Q: The target is an LPD16 domain-containing protein from Lachnospiraceae.

Target sequence: MQNKLFLKAADICELLEVKQTSAYEIIGNLNKELEEQVLSELAYEVGERYFAIQRTEEGYDYSFYDEDFRLMDGGVYENDEIFIEEAAEELLEDEGWTGECIRGDYDQLMEKVEEMDEIVMAAIQKSQANINH

Starting minibinder: MDEKFEKFVEELSDYAKYVFDEIEDELEEEGVDAEEVVEELIEKIEELDSVEELYEFLYKNSKKFFRQFGFKGKPAMKVIIRLRNFVEFIALQ

In silico complex, binder last:
């Protein structure tokens, strides 16, 4: 069986001579791995904080945000030979973010971050203008 | 460029020098030329003509800017966050 991507349970049973239930588990794991390999961005909620990670030419670019969507920390994870979900797990553990991780929408998180950044920009503009009037 | 904004940019540049001076030893251990990075950063900051340009640089493009000089990862993010906090502290006083 040289074709890849998504195998059926019957194909796995034939190839590996295993029972159908075990084939379903193998297919599920392979499909998860392929989906993770395809993903170029990922967001998690961890408690009231947020984590975002995105694949770039230089590795996985990641950021940590507080409950007000303000940037707390971040960096670049250069080991991009692993799946983005595995990179995210390692980064969360390394930074001591433990507990329940809830998968979020990356674009929605970035939109909220941008909205808060624009509020900050408006405050800066107001501060710069007030002295002249 | 507004004279008030020009002074603000000069203060940000001075703070950037302070931040890099504080972490110089860490940068040298990672092989980053702190003098080169801070010189390029100051040139970039001093080119800014408006709050909008400052926002675009500091909030959207600074990670990419630092990457050009091999300056990336947690140390670069710490600098970015410190610069943001400085700007916000001044603006929200």
């Amino acid at each position: 069986m040289q074709n890849k991507l998504f195998l059926k349970a019957a194909d796995i049973c034939e190839l590996l001579e295993v029972k159908q239930t075990s084939a379903y588990e193998i297919i599920g794991n392979l499909n998860k791995e392929l989906e993770e390999q395809v993903l170029s961005e990922l967001a998690y909620e961890v408690g009231e904080r947020y984590f975002a990670i995105q694949r770039t030419e230089e590795g996985y670019d990641y950021s940590f945000y507080d409950e007000d969507f303000r940037l707390m920390d971040g960096g670049v994870y250069e080991n991009d030979e692993i799946f983005i979900e595995e990179a995210a797990e390692e980064l969360l553990e390394d930074e001591g973010w433990t507990g329940e991780c809830i998968r979020g929408d990356y674009d929605q998180l970035m939109e909220k971050v941008e909205e808060m950044d624009e509020i900050v920009m408006a405050a800066i503009q107001k501060s710069q203008a007030n002295i002249n009037h | 460029m507004d004279e008030k904004f020009e002074k603000f940019v000069e203060e940000l540049s001075d703070y950037a020098k302070y931040v890099f001076d504080e972490i110089e030893d860490e940068l040298e251990e990672e092989g980053v030329d702190a003098e080169e990075v801070v010189e390029e950063l100051i040139e970039k900051i001093e080119e800014l003509d408006s709050v909008e340009e400052l926002y675009e640089f500091l909030y959207k493009n600074s990670k990419k800017f630092f990457r050009q000089f091999g300056f990336k990862g947690k140390p670069a993010m710490k600098v970015i966050i410190r610069l943001r906090n400085f700007v916000e502290f001044i603006a929200l006083q």

A: All structures and binding outcomes here are computed, and none has been measured.

Q: Is the binder change R67H worth pursuing?

A: Not for binding, which is predicted to stay about the same. Histidine in helix 3 still rests against target E58 but loses arginine's salt bridge. Binder K72 picks up a bridge to E58, which may compensate.

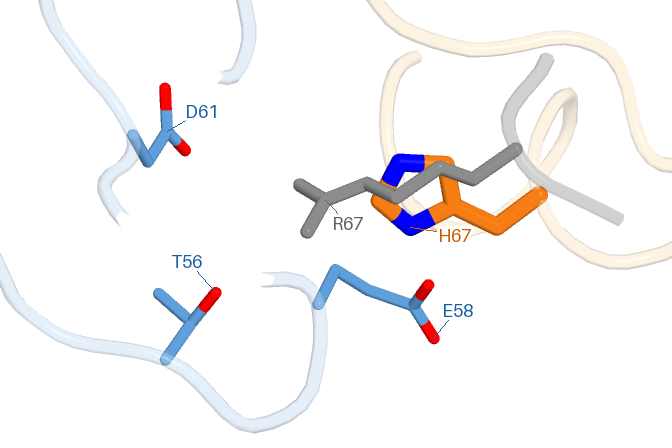
R67H near target T56, E58 and D61, with the old side chain gray, the new one orange and target residues blue. Only one of the repeated predictions is pictured each time, with dashes for its possible hydrogen bonds; the text counts only contacts that most of the models share.

Q: Would one expect I81F with L92Q to bind less well than the parent?

A: Yes, weaker binding is expected. In helix 4, binder I81 lies against target L71, M72 and D73, while binder L92 grazes target A123. The design has no reliable pose, so crowding by phenylalanine is only a guess, and either change could be responsible.

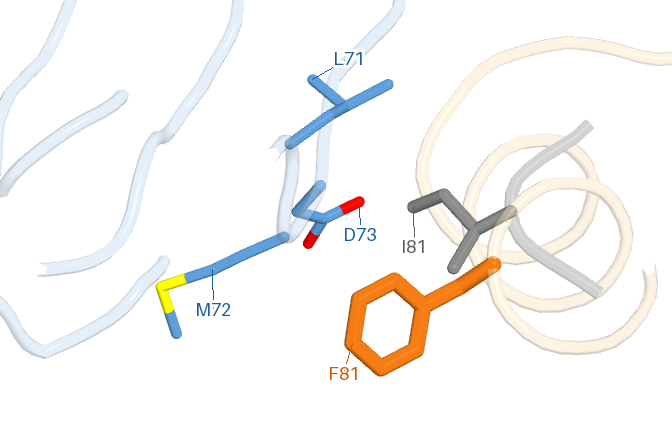
I81F beside target L71, M72 and D73.

Q: Where does E88Q stand relative to the parent?

A: Level in predicted binding. This helix 4 residue loses its salt bridge to target R70 but stays against V120, suggesting that the charge is dispensable here.

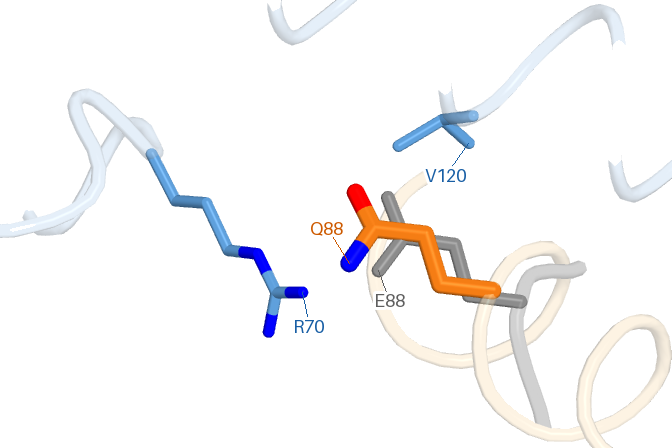
E88Q beside target R70 and V120.

Q: Does E52Y with R84Y make a stronger binder or a weaker one?

A: A weaker one, by prediction. Binder E52 in helix 3 only brushes target M121, and binder R84 in helix 4 sits near target R70. Separating two positive charges might seem helpful, but the double tyrosine design yields no dependable pose to explain the loss.

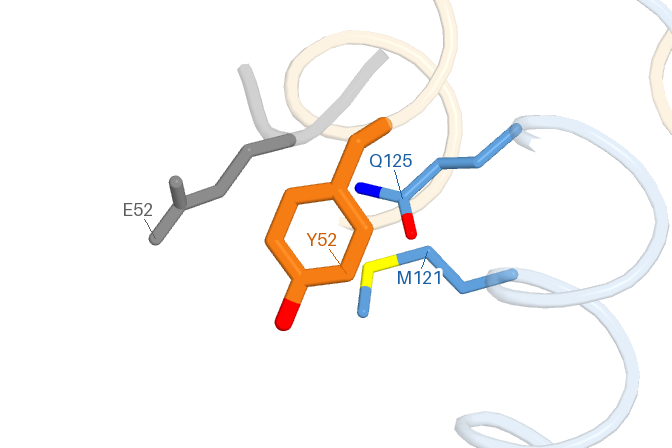
E52Y laid onto the parent's pose, near target M121 and Q125.

Q: Is it true that K74V leaves binding unaffected?

A: No, predicted binding drops. The helix 4 lysine forms salt bridges with target D73 and E95. Valine cannot pair with these acids, a likely cause, though the design's placement is uncertain.

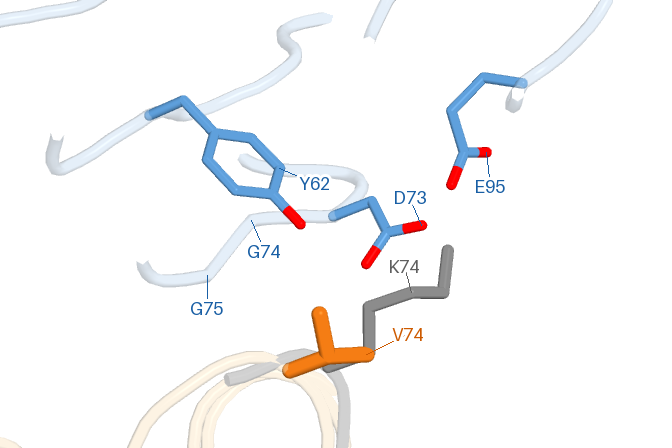
K74V near target Y62, D73, G74, G75 and E95.

Q: Is M77V worth pursuing?

A: Yes, it is predicted to bind better, and it becomes the parent. Methionine in helix 4 meets target L71 and G74, whereas valine meets D73 and G74. A compact side chain may sit more comfortably against this target strand.

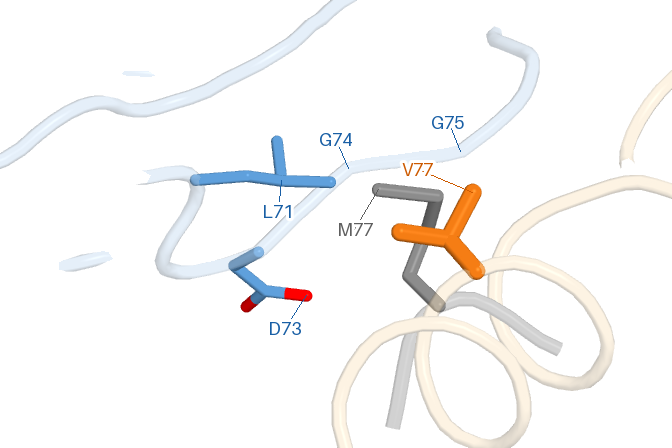
M77V near target L71, D73, G74 and G75.

Q: Would one anticipate weaker binding from Y59F with E88D?

A: Yes, far weaker binding is predicted. Binder Y59 in helix 3, which contacts target D117, loses its hydroxyl. Binder E88, which reaches target R70 and V120, keeps its charge but shortens. Without a trustworthy pose or either change alone, the cause stays open.

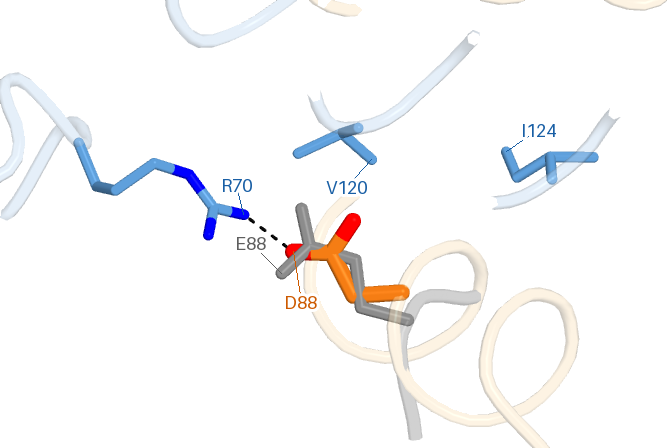
E88D near target R70, V120 and I124.

Q: Where does E36D stand against the parent?

A: Level in modelled binding. Neither acid makes lasting contact with the target from this helix 2 position.

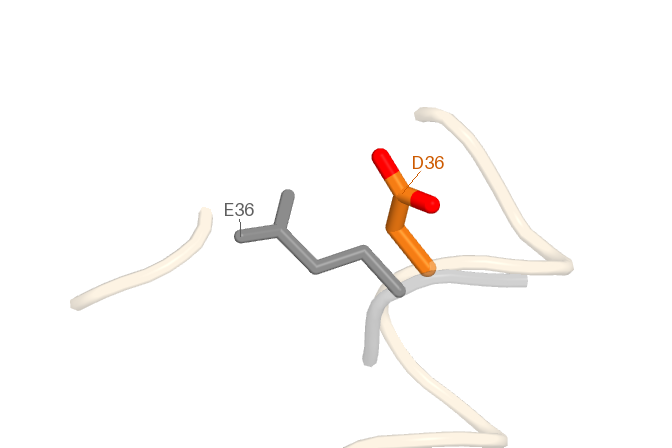
E36D, with no target residue close enough to draw.

Q: Which describes E52A with K78R, stronger or weaker?

A: Stronger in the predictions, and both changes join M77V in the parent. In helix 4, arginine turns lysine's glancing contact with target D73 into a salt bridge. Alanine gives up a faint contact with target Q125, and binder F8 gains one with target Q128. The bridge is a plausible cause, but neither change is tested alone.

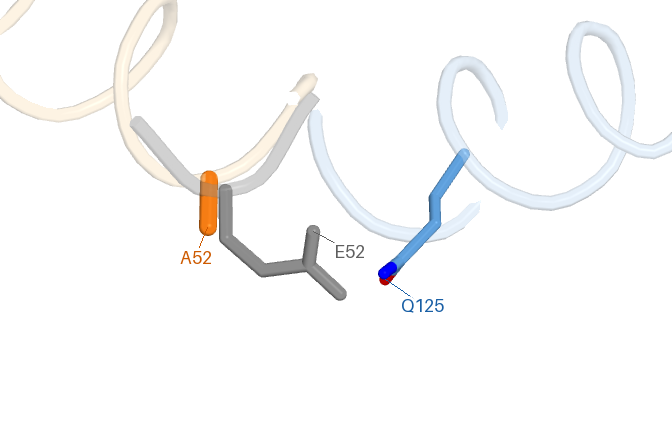
E52A near target Q125.

Q: Does Y59L with K74L leave binding unaffected?

A: No, computed binding falls. Binder L59 keeps the contact with target D117, but binder L74 only skims the target and loses the bridges to D73 and E95. That echoes K74V and points to the lost charge, although helix 3 contacts also shift.

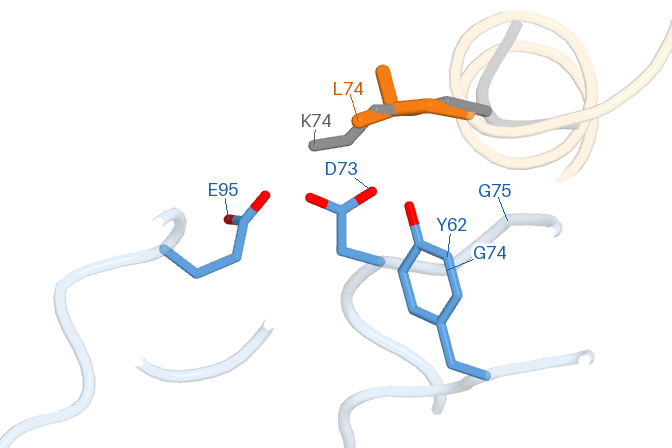
K74L near target Y62, D73, G74, G75 and E95.

Q: Is V87F with E88Q worth pursuing?

A: No, it is predicted to bind worse. Phenylalanine in helix 4 presses on target I124, which valine hardly reaches in the parent, while binder V51 loses target I124 and Q125. Glutamine again drops the bridge to target R70. Since E88Q alone is neutral in the starting design, the bulky ring is the likelier cause.

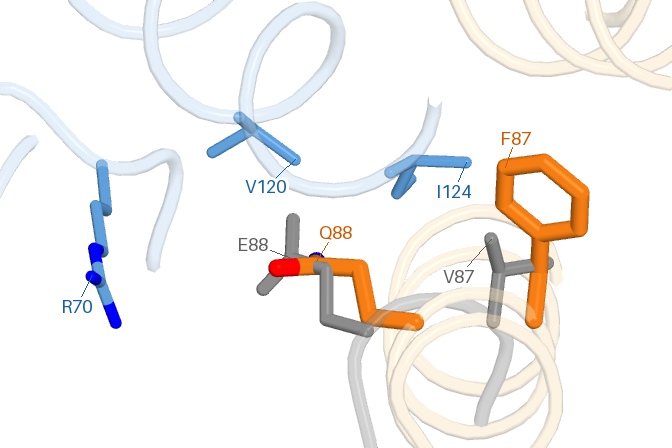
V87F and E88Q near target R70, V120 and I124.

Q: Would one expect Y59V to bind less well?

A: No, far better binding is expected, and this becomes the parent. Valine keeps tyrosine's contact with target D117. Binder Y55 leaves that aspartate for target V120 and I124, and binder A52 replaces V51 against target Q125. The small branched side chain may let helix 3 settle onto the target's hydrophobic helix face. The Y59L design gains the same Y55 contacts, with any benefit perhaps masked by K74L.

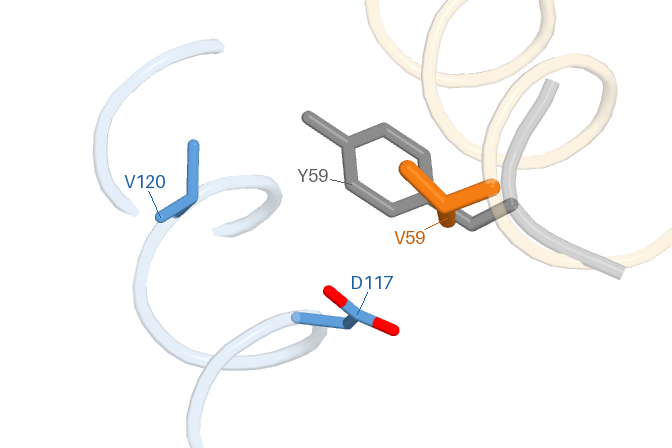
Y59V near target D117 and V120.

Q: Where does L92F stand relative to this parent?

A: Level in predicted binding. Both side chains reach target A123 and I124 from the end of helix 4, and the ring adds target S127 without evident benefit.

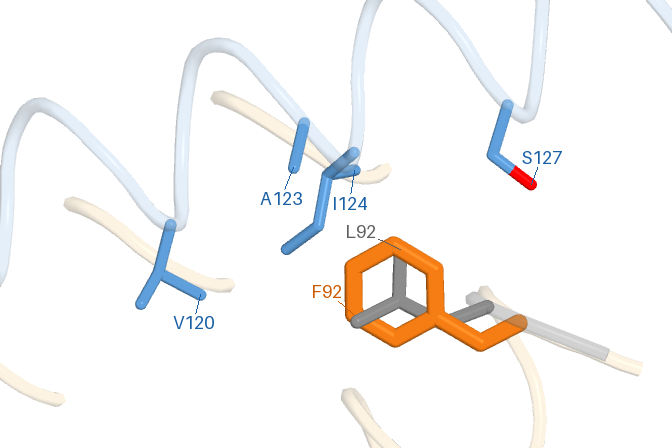
L92F near target V120, A123, I124 and S127.

Q: Is the K4R design stronger or weaker?

A: Neither, as modelled binding is equivalent. Arginine in helix 1 keeps lysine's contact with target I131 and adds a hydrogen bond to Q128. Such a bond may gain little over bonding to water.

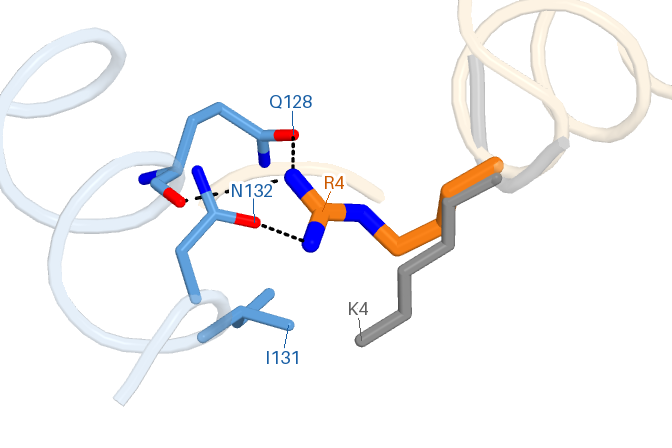
K4R near target Q128, I131 and N132.

Q: Is it true that G73L leaves binding unaffected?

A: No, predicted binding drops sharply. The glycine, in the loop before helix 4, lightly touches target G75 and V76, while leucine holds no stable contact. The loop may need glycine's small size or its unusual backbone angles.

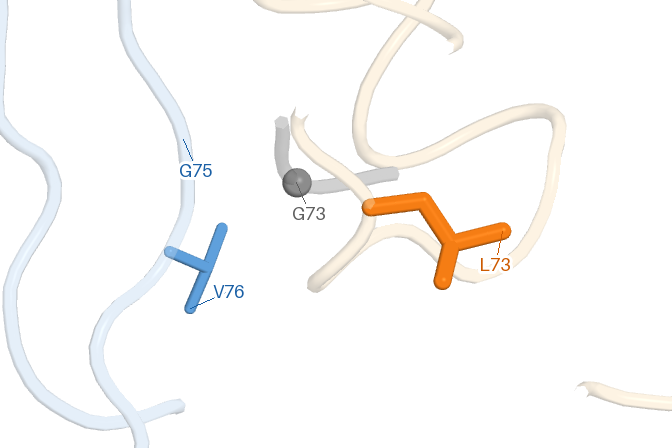
G73L near target G75 and V76.

Q: Is I81V worth pursuing?

A: Not for binding, which is predicted to be unchanged. Valine keeps isoleucine's contacts with target L71 and M72, so the extra carbon seems unnecessary.

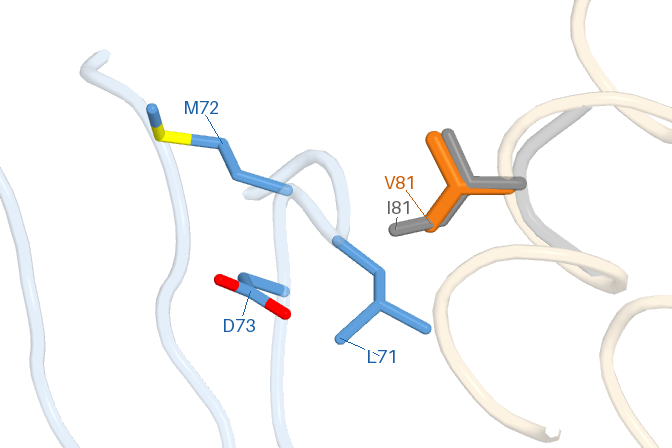
I81V beside target L71, M72 and D73.

Q: Would one anticipate weaker binding from D2S?

A: No, comparable binding is anticipated. Neither residue engages the target consistently from the binder's opening loop.

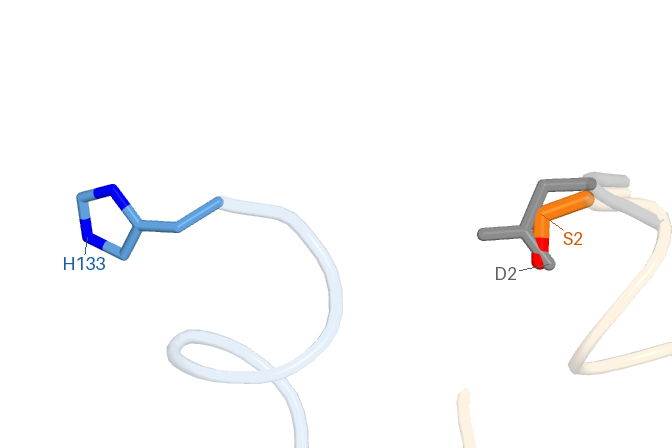
D2S with target H133.

Q: Where does Y55D stand against the parent?

A: Far behind in predicted binding. The helix 3 tyrosine covers target V120, M121 and I124, while aspartate reaches only I124. Binder R84 gains a salt bridge to target D117 but loses its hydrogen bond to the backbone of target L71. Replacing a broad ring with a small charged group probably suits this hydrophobic patch poorly.

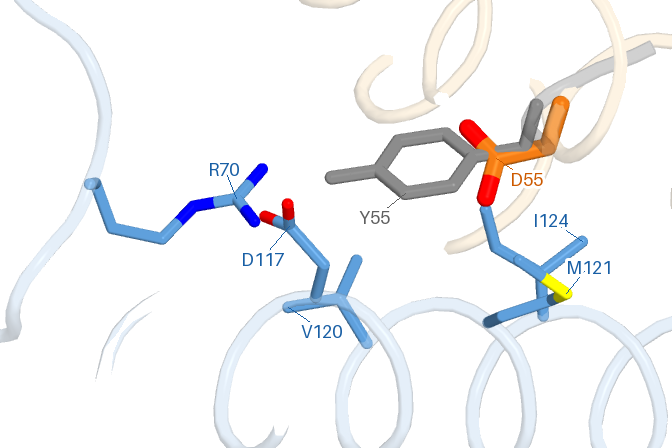
Y55D near target R70, D117, V120, M121 and I124.

Q: Does M1P with L92F make a stronger binder or a weaker one?

A: Neither, by prediction. The binder's first residue has no persistent target contact in either form, and phenylalanine again adds target S127 to A123 and I124.

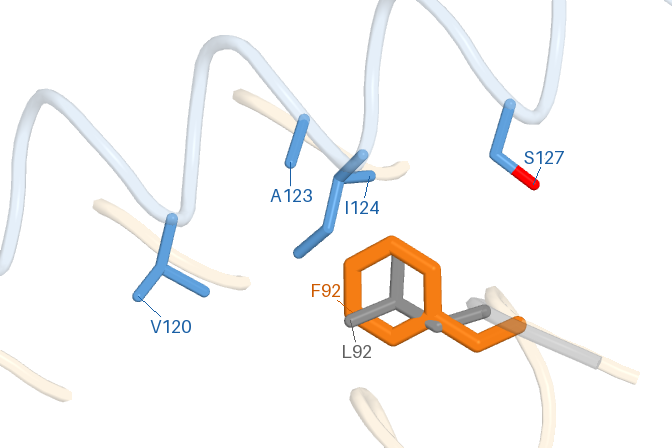
L92F, from the design with M1P, near target V120, A123, I124 and S127.

Q: Which design is best overall?

A: The one carrying E52A, Y59V, M77V and K78R. It is predicted to bind far better than the start, with a confidently modelled interface.

Final sequence: MDEKFEKFVEELSDYAKYVFDEIEDELEEEGVDAEEVVEELIEKIEELDSVAELYEFLVKNSKKFFRQFGFKGKPAVRVIIRLRNFVEFIALQ

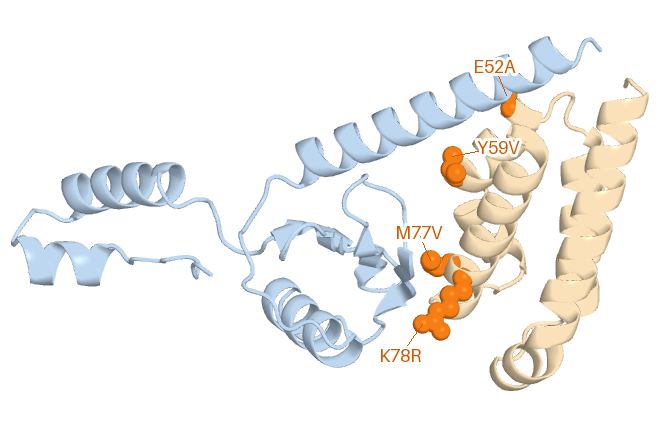
The final complex, with the target pale blue, the binder pale orange and the side chains that differ from the start as orange spheres.

Q: What does this target want from a binder?

A: The predictions favor hydrophobic cover for the target helix at V120, M121 and I124. The binder supplies it through the ring of Y55, supported by V51, A91 and L92, with a compact valine at 59 beside target D117.

Along the target strand, they favor glycine at binder position 73, valine at 77, and isoleucine or valine at 81. They also favor positive charge facing the nearby acids, with binder K74 bridging target D73 and E95, and binder R78 probably helping at D73.

They argue against an acid at binder position 55, a bulky residue at 73 and a hydrophobic replacement at 74. Aromatic rings at 81, 84 and 87 and aspartate at 88 are suspect too, though only from paired changes. Extra contacts from positions 4 and 92 bring no predicted gain.